What makes a nanobody better against a DUF1330 domain protein

The surface to be covered is a mixed one: a stretch of helix, edges of strand and a little loop, greasy in the middle and charged around the rim. It belongs to the target, a DUF1330 domain-containing protein from Maritimibacter. The binder is a nanobody, and its residues are numbered straight along the chain, not by an antibody scheme. Everything said here about structure or binding comes from computation; no assay stands behind it.

Target sequence: MGYEIEMRLWVRPGEDAGFQDYGSRTVAIMARHGARLLDVARPDAVNGPQEILRLRFPSQEAFGAYREDPALAALSDLRARVVKKTEVTA

Starting nanobody: QVQLQESGGGLVQAGGSLRLSCAASGYTYAILITGWYRQAPGKEREFVAAIEVDGSTNYADSVKGRFTISRDNAKNTVYLQMNSLKPEDTAVYYCAAETIYEDKRDYWGQGTQVTVSS

The predicted pose of the binder on its target:
Amino acid sequence: MGYEIEMRLWVRPGEDAGFQDYGSRTVAIMARHGARLLDVARPDAVNGPQEILRLRFPSQEAFGAYREDPALAALSDLRARVVKKTEVTA
Amino acid sequence: QVQLQESGGGLVQAGGSLRLSCAASGYTYAILITGWYRQAPGKEREFVAAIEVDGSTNYADSVKGRFTISRDNAKNTVYLQMNSLKPEDTAVYYCAAETIYEDKRDYWGQGTQVTVSS
């Protein structure tokens, strides 16, 4: 049910605390758009993502609205500082 | 998931102060709201204070001006600073978290005893 996505995140070296702050803020925004967390993994691979989230939004439109939320855009400087790379698959 | 552990309870004289800690572990980014609740013997559990990710706080009327909830994100810890304590504040204090996890259940700590002597 709903629109399921997987998000893989690579964290910049030395930015774990800032990434925690970024993660908390984005999870709160996702929740406002009805998202629920299905699972989280923190793989132990040197060159792989440090975090993998499985999420369910109520619809593809809800995910789109999340992506366009001005609150998310306001985090762009923080995101650039702490996140090296993001991959999203549906 | 998320685990919560309270600490800082104890015995204190009326008018005194105490600071409770709620340490979170596991996937703490999932936490949306962290709150404190208390239950005295023979009474129902009641809300004390809560803090949201954006820093917004809410307090029960009975503790406003005396208690302060705060958060240290670096330590994944929420605090309850309790000042001007009264004997009626005596209770087991519980930390609870609402999360983004699909299961919708609140997560609770084991509780910490606060006893205020007259």

Look at the target first. Its helices offer Phe19, Gln20, Gly23, Val27, Ala28 and Ala31; its strands offer Arg36, Leu37, Leu38, Val40, Glu51, Leu53 and Arg56. On the binder, CDR1 brings Tyr27, Tyr29 and Leu32, CDR2 brings Val53, and CDR3 brings Ile100, Tyr101 and Glu102. Glu102 pairs with the target's Arg56 in a salt bridge. We change one binder residue at a time, always on the current lead, and at each step you should guess before reading on.

We begin in CDR3 with the mutant I100P. Ile100 packs on the target's Val27, Ala31, Ala35 and Leu37, and its backbone hydrogen-bonds with the backbone of Leu37. Is I100P expected to increase the affinity of the binder for the target?

Result: No; a large decrease is expected, and the starting design remains the current lead. The model finds no dependable placement for this mutant, so its contacts can't be read. Proline stiffens the backbone, which probably suits this backbone-paired position badly.

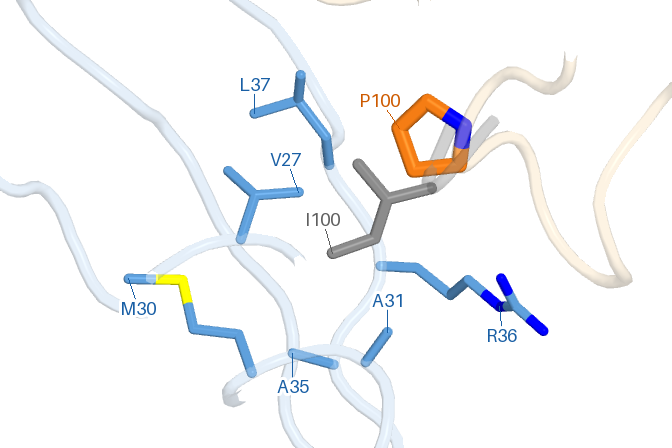
Close-up of I100P laid onto the earlier design's pose, with the old side chain in gray, the new one in orange, and target residues Val27, Met30, Ala31, Ala35, Arg36 and Leu37 in blue. Throughout, dashed lines are the polar contacts of just the one model drawn; a bond that most other predictions lack is treated as absent in the text.

Now CDR1, and the mutant L32F. Leu32 packs on Val27, Ala28 and Ala31 of the target's helix. Would you keep this variant or drop it?

Result: Drop it; binding is predicted to suffer badly, and the lead is unchanged. Again no trustworthy pose emerges. Phenylalanine is bulkier than leucine, and it may be too large for the space beside this helix.

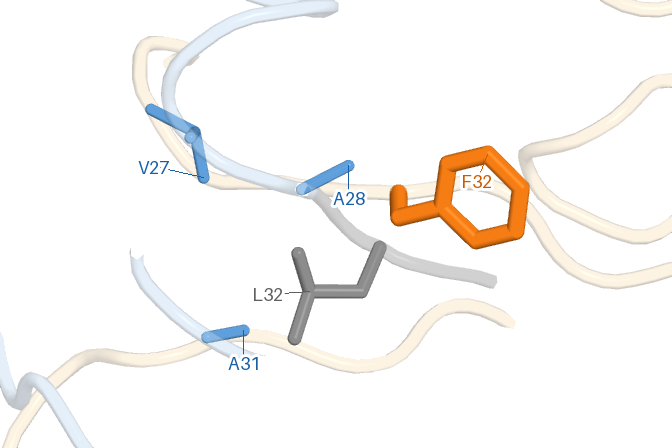
Close-up of L32F with target residues Val27, Ala28 and Ala31.

In CDR2, consider V53M. Val53 packs on the target's Ser24, Arg25 and Ala28. A short answer, if you would be so kind: what is the expected effect of this replacement on binding?

Result: Expected to have no real effect, so the lead stays as it is. Met53 keeps Ala28 but loses Ser24 and Arg25, and the binder's Leu32 loses its own packing on Ala28. Both side chains are apolar, which may be why the swap is tolerated.

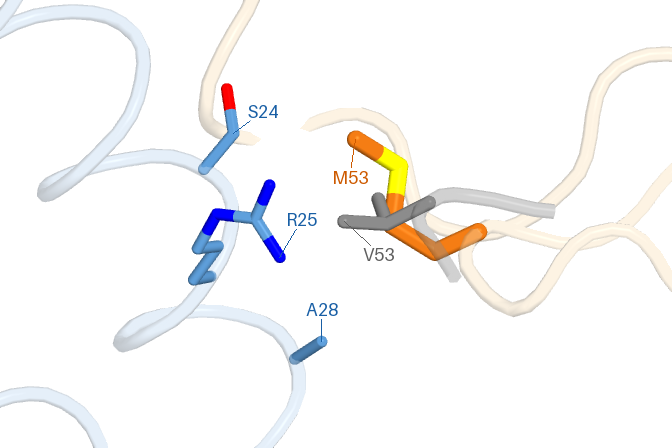
Close-up of V53M with target residues Ser24, Arg25 and Ala28.

Back to position 100, with I100S. Ile100 still fills its place against Val27, Ala31, Ala35 and Leu37, with the backbone pairing to Leu37. Assuming this variant were built, would it beat the current lead at binding the target?

Result: Probably not; it is predicted to fall short, and the lead holds. Ser100 keeps the backbone pairing with Leu37 and adds a hydrogen bond from its own backbone to Arg36, but the side-chain packing is gone. Elsewhere, the binder's Tyr29 loses Phe19. Serine is small and polar, so the likely cost is the lost greasy contact.

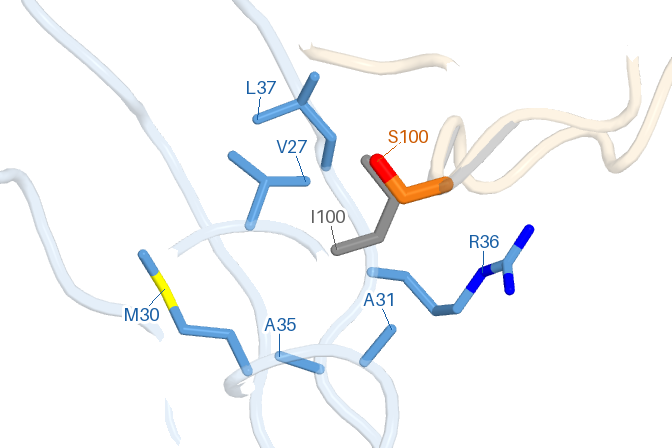
Close-up of I100S with target residues Val27, Met30, Ala31, Ala35, Arg36 and Leu37.

Next door in CDR3 is the mutant Y101F. Tyr101 packs on the target's Leu37. The replacement removes only a hydroxyl. Is this variant worse at binding the target than the current lead?

Result: No, it is predicted to be better, and Y101F becomes the current lead. Phe101 packs on Leu37 and now Val40. The change isn't free of cost: the binder's Tyr27 loses its contacts with Leu37 and Glu51, and Arg105 comes near the like-charged Arg36. A fully apolar ring probably suits this apolar patch better.

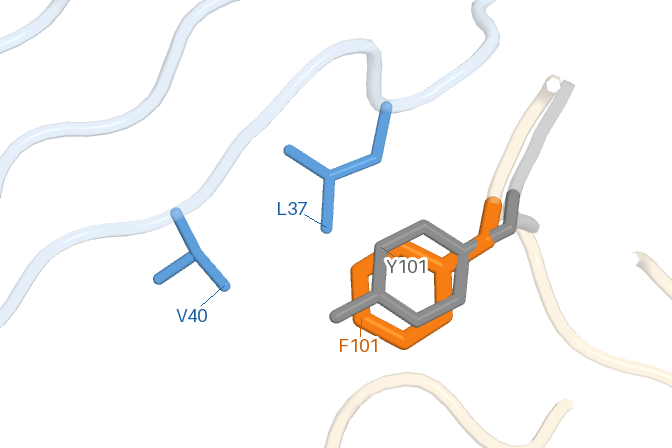
Close-up of Y101F with target residues Leu37 and Val40.

That arginine invites the mutant R105W. Arg105, in CDR3, packs on the target's Arg36, although both carry positive charge. Is R105W expected to increase the affinity of the binder for the target?

Result: No; a decrease is expected, and the lead carrying Phe101 stays. Trp105 finds no steady contact with the target, though Tyr29 gains packing on Gln20. Losing the contact with Arg36 may matter, but relief from a charge clash might have been expected to help, so the contacts explain this poorly.

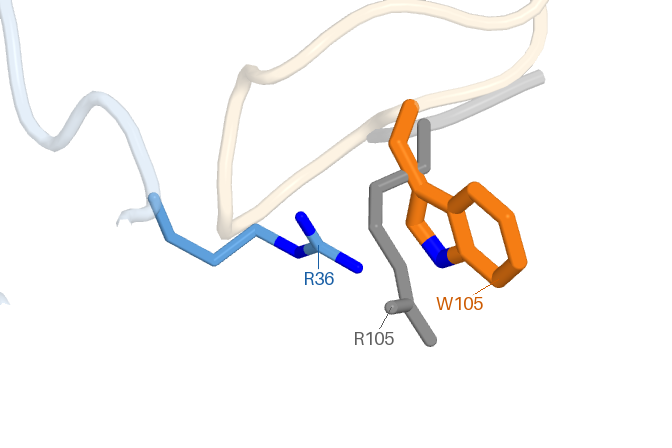
Close-up of R105W with target residue Arg36.

Return to CDR1 for a subtler change, L32I. Leu32 packs on Val27, Ala28 and Ala31. Isoleucine has the same atoms in a different arrangement. Would you keep this variant or drop it?

Result: Drop it; binding is predicted to suffer, and the lead is unchanged. Ile32 packs only on Ala31. The likely reason is shape: the side chain branches closer to the backbone and seems to fit this helix less well.

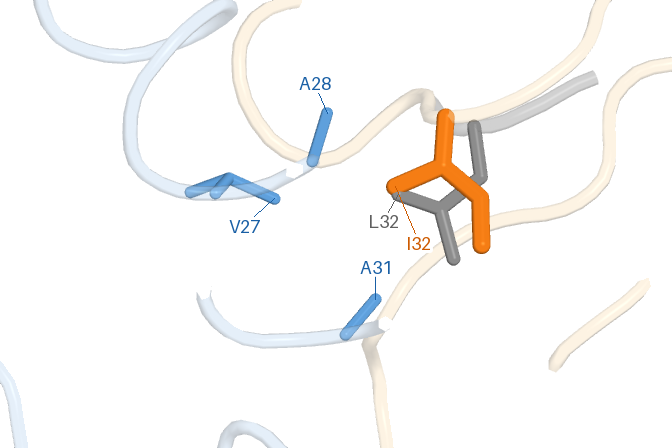
Close-up of L32I with target residues Val27, Ala28 and Ala31.

Also in CDR1 is T28I. Thr28 sits at the edge of the interface, making only slight contact with the target's Gln20. What, in short, is the expected effect of this replacement on binding?

Result: Expected to enhance binding, so T28I joins Y101F in the current lead. Ile28 packs properly on Gln20, and the binder's Tyr27 recovers its packing on Leu37 and Glu51 and its hydrogen bond to Glu51. A larger, greasier side chain probably makes more of this edge.

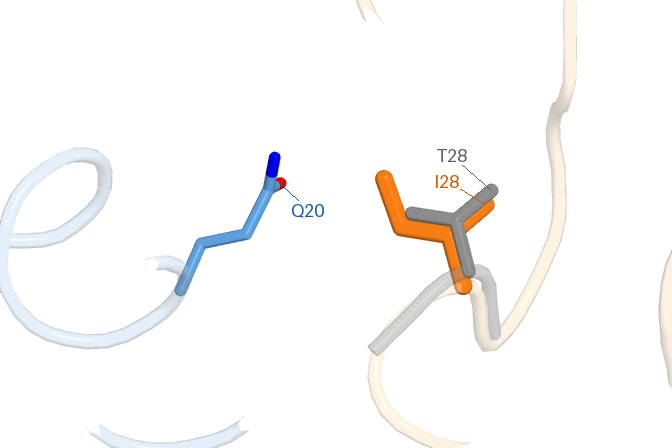
Close-up of T28I with target residue Gln20.

Position 105 comes round again, this time as R105G. In this lead Arg105 lies near the target's Arg36, like charge beside like, with no packing recorded. Assuming the variant were built, would it beat the current lead?

Result: Probably not; it is predicted to fall short, and the lead stays. Gly105 makes no steady contact with the target. On paper a repulsion has been removed, yet the prediction worsens, and the listed contacts don't say why.

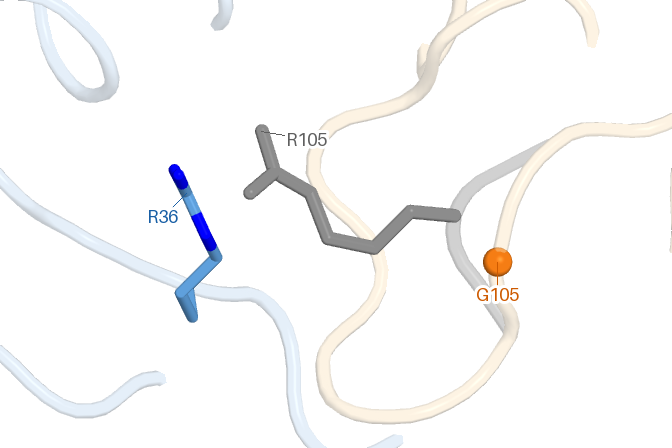
Close-up of R105G with target residue Arg36.

If phenylalanine is good at position 101, what of a larger ring? The mutant is F101W, and Phe101 packs on the target's Leu37 and Val40. Is it worse at binding the target than the current lead?

Result: Yes, it is predicted to be worse, and Phe101 is retained. Trp101 keeps both contacts and even adds Asp39. More contacts, then, don't guarantee a better prediction; the extra bulk may be hard to accommodate here.

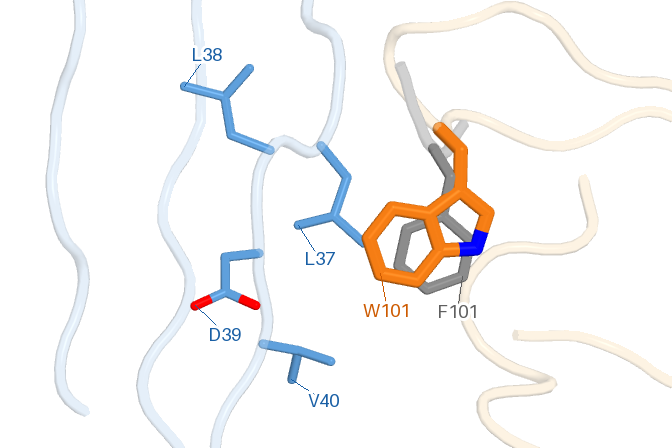
Close-up of F101W with target residues Leu37, Leu38, Asp39 and Val40.

Now Y27D, in CDR1. Tyr27 packs on the target's Leu37, Val40, Arg42 and Glu51, and hydrogen-bonds to Glu51. Aspartate would bring a negative charge. Is Y27D expected to increase the affinity of the binder for the target?

Result: No; a large decrease is expected, and the lead is unchanged. Asp27 does form a salt bridge with Arg42, but the ring's packing goes, and Tyr29 gives up Phe19, Gln20 and Gly23 while gaining Arg42. One new ion pair probably can't repay the loss of a broad aromatic side chain.

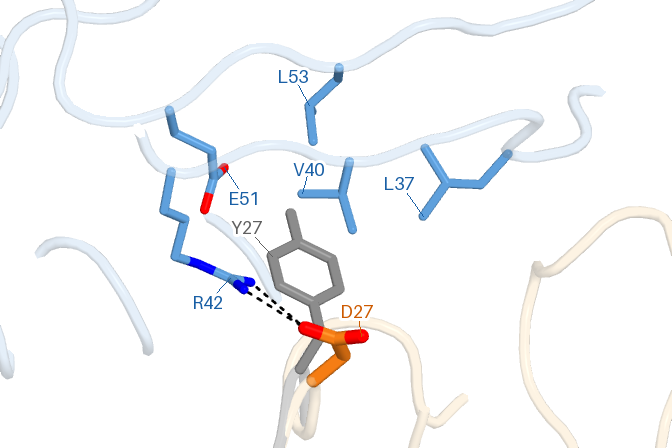
Close-up of Y27D with target residues Leu37, Val40, Arg42, Glu51 and Leu53.

Try the gentlest change at position 100, I100L. Ile100 now packs on Val27, Ala31, Ala35, Arg36 and Leu37, with its backbone pairing to Leu37 intact. Would you keep this variant or drop it?

Result: Drop it; binding is predicted to suffer, so isoleucine stays in the lead. Leu100 shows exactly the same list of contacts, which therefore can't explain the drop. A difference in side-chain shape is a fair guess, no more.

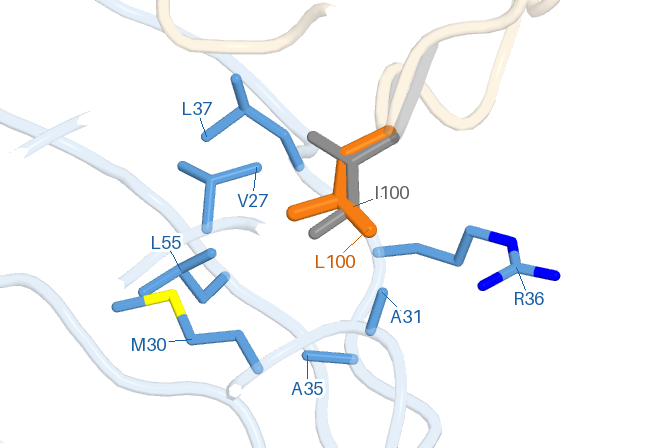
Close-up of I100L with target residues Val27, Met30, Ala31, Ala35, Arg36, Leu37 and Leu55.

Consider next Y29R, in CDR1. Tyr29 packs on the target's Phe19, Gln20 and Gly23, and hydrogen-bonds to Arg42. The replacement puts a positive charge near that arginine, but also near Glu51. What is the expected effect on binding?

Result: Expected to enhance binding, and Y29R joins Y101F and T28I in the current lead. Arg29 keeps all three packing contacts, hydrogen-bonds to Gln20 and forms a salt bridge with Glu51. It does sit close to Arg42, and Tyr27 loses its packing there. The attraction to Glu51 probably outweighs the repulsion.

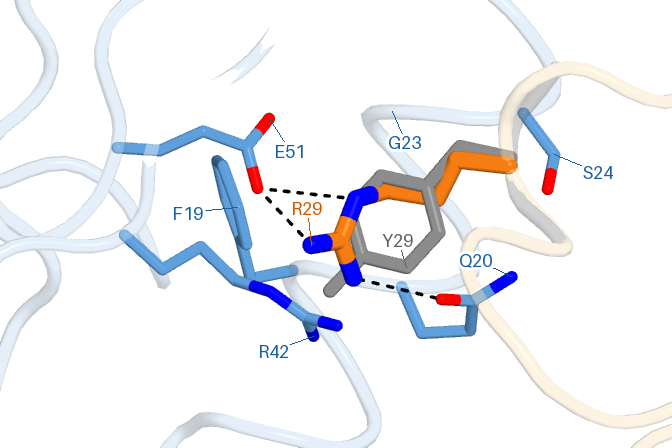
Close-up of Y29R with target residues Phe19, Gln20, Gly23, Ser24, Arg42 and Glu51.

With Arg36 so near position 100, would a negative charge help there? The mutant is I100D. Ile100 packs on Val27, Ala31, Ala35, Arg36 and Leu37, and pairs through its backbone with Leu37. Assuming the variant were built, would it beat the current lead?

Result: Probably not; it is predicted to fall short, and the lead stays. Asp100 gains a salt bridge with Arg36 and keeps the backbone pairing, but loses Ala31 and Ala35, while Tyr27 loses Leu37. A charged group is likely a poor substitute among apolar neighbours.

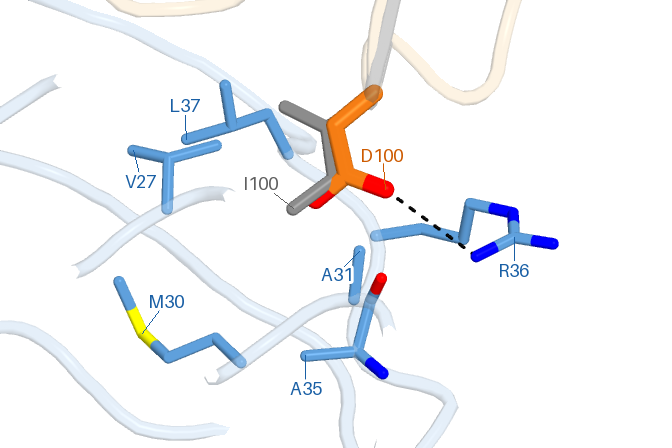
Close-up of I100D with target residues Val27, Met30, Ala31, Ala35, Arg36 and Leu37.

Does position 29 need arginine itself, or just a positive charge? The mutant is R29K. Arg29 packs on Phe19, Gln20 and Gly23, hydrogen-bonds to Gln20, and bridges to Glu51 despite nearby Arg42. Is the variant worse at binding the target than the current lead?

Result: No, it is predicted to be about equivalent, and the lead keeps arginine. Lys29 loses Phe19 and the hydrogen bond but holds Gln20, Gly23 and the salt bridge with Glu51. The shared positive charge probably accounts for the tie.

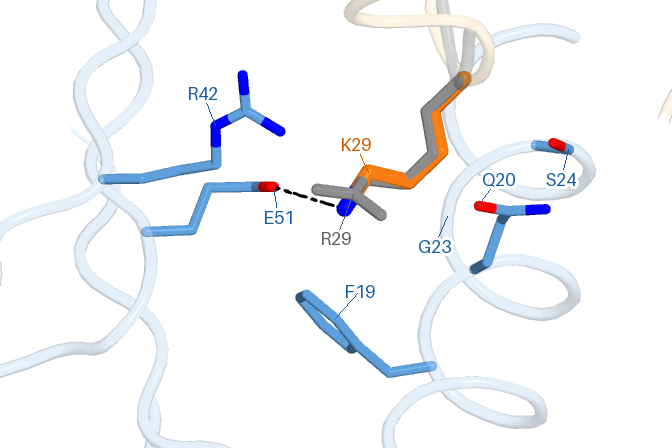
Close-up of R29K with target residues Phe19, Gln20, Gly23, Ser24, Arg42 and Glu51.

Beside it in CDR1 is A30I. Ala30 only grazes the target's Val27 and Leu37. Is a larger apolar replacement expected to increase the affinity of the binder for the target?

Result: No; a decrease is expected, and Ala30 stays in the lead. Ile30 touches the target no more than alanine did, while its neighbours shift: Arg29 loses Phe19 and Gln20 but gains a hydrogen bond to the target's Thr26 and packing on Glu51, and Tyr27 trades Leu37 for Arg42. The added bulk may be disturbing a good arrangement.

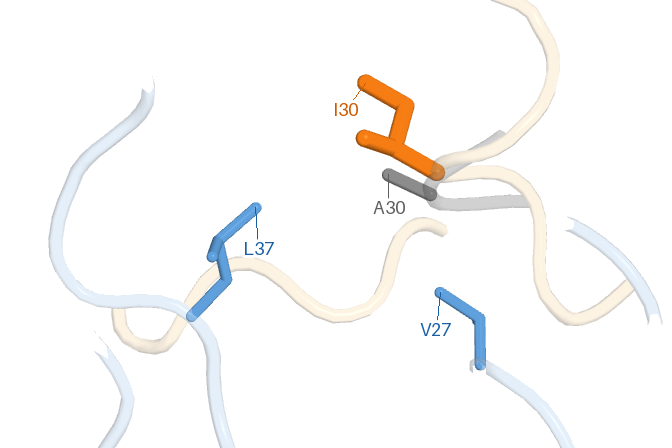
Close-up of A30I with target residues Val27 and Leu37.

What does Tyr27 contribute as a side chain? Y27A strips it back. Tyr27 packs on Leu37, Val40 and Glu51, and hydrogen-bonds to Glu51. Would you keep this variant or drop it?

Result: Drop it; binding is predicted to suffer badly, and the lead is unchanged. Ala27 only brushes Arg42. Ile28 loses Gln20, and Arg29 swaps Phe19 and Gln20 for Glu51 and Leu53. Alanine is simply too small to replace the ring's contacts.

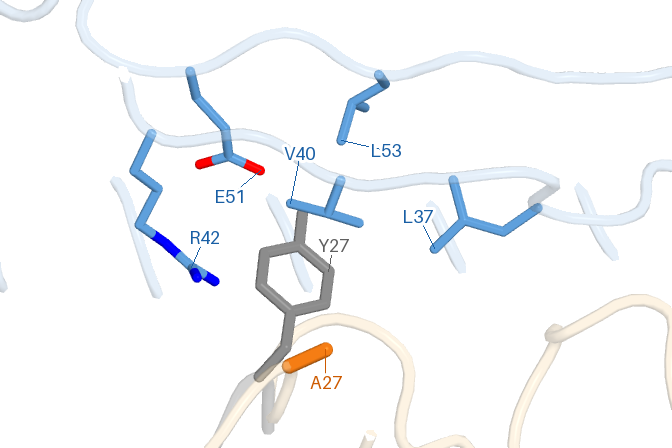
Close-up of Y27A with target residues Leu37, Val40, Arg42, Glu51 and Leu53.

Finally for this position in CDR3, take F101D. Phe101 packs on the target's Leu37. What is the expected effect of putting a charge there?

Result: Expected to diminish binding, and by a large margin, so the lead stands. Asp101 makes only slight contact with Arg36 and Leu37. A small charged group probably can't replace an aromatic ring against leucine.

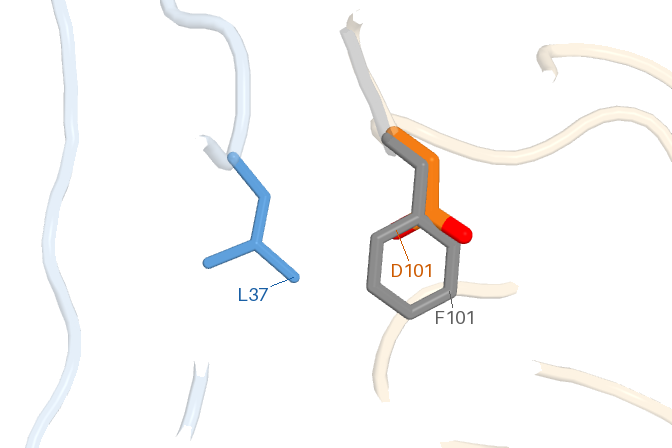
Close-up of F101D with target residue Leu37.

The overall best is therefore the lead carrying Y101F, T28I and Y29R, predicted to bind far better than the starting nanobody.

Final design: QVQLQESGGGLVQAGGSLRLSCAASGYIRAILITGWYRQAPGKEREFVAAIEVDGSTNYADSVKGRFTISRDNAKNTVYLQMNSLKPEDTAVYYCAAETIFEDKRDYWGQGTQVTVSS

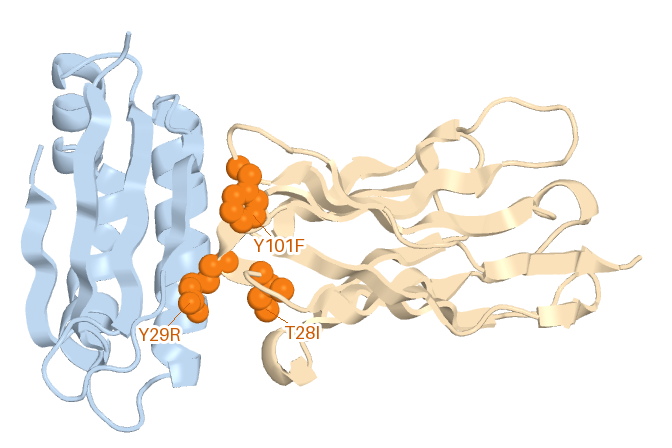
The whole final complex, with the target in pale blue, the binder in pale orange, and the side chains that differ from the start as orange spheres.

What does this target want from a binder? The predictions favor an apolar centre. At position 100, keep isoleucine: proline, serine, leucine and aspartate all fare worse, and leucine shows that matching contacts aren't enough. At position 32, keep leucine, since isoleucine and phenylalanine both lose ground. At position 101, favor phenylalanine over tyrosine, and avoid tryptophan and especially aspartate.

Around that centre, keep the tyrosine at 27, where alanine and aspartate are both costly. At 29, a positive charge facing the target's Glu51 is favored, and arginine and lysine look interchangeable. At 28, isoleucine is favored over threonine. Leave 30 small. Position 53 accepts valine or methionine. Keep Arg105, though its reason remains unclear. Glu102, bridging to Arg56, was never varied, so its importance is only suggested by its contacts. Above all, be wary of buying a salt bridge with lost apolar packing: at 27 and at 100, the predictions count that a poor trade.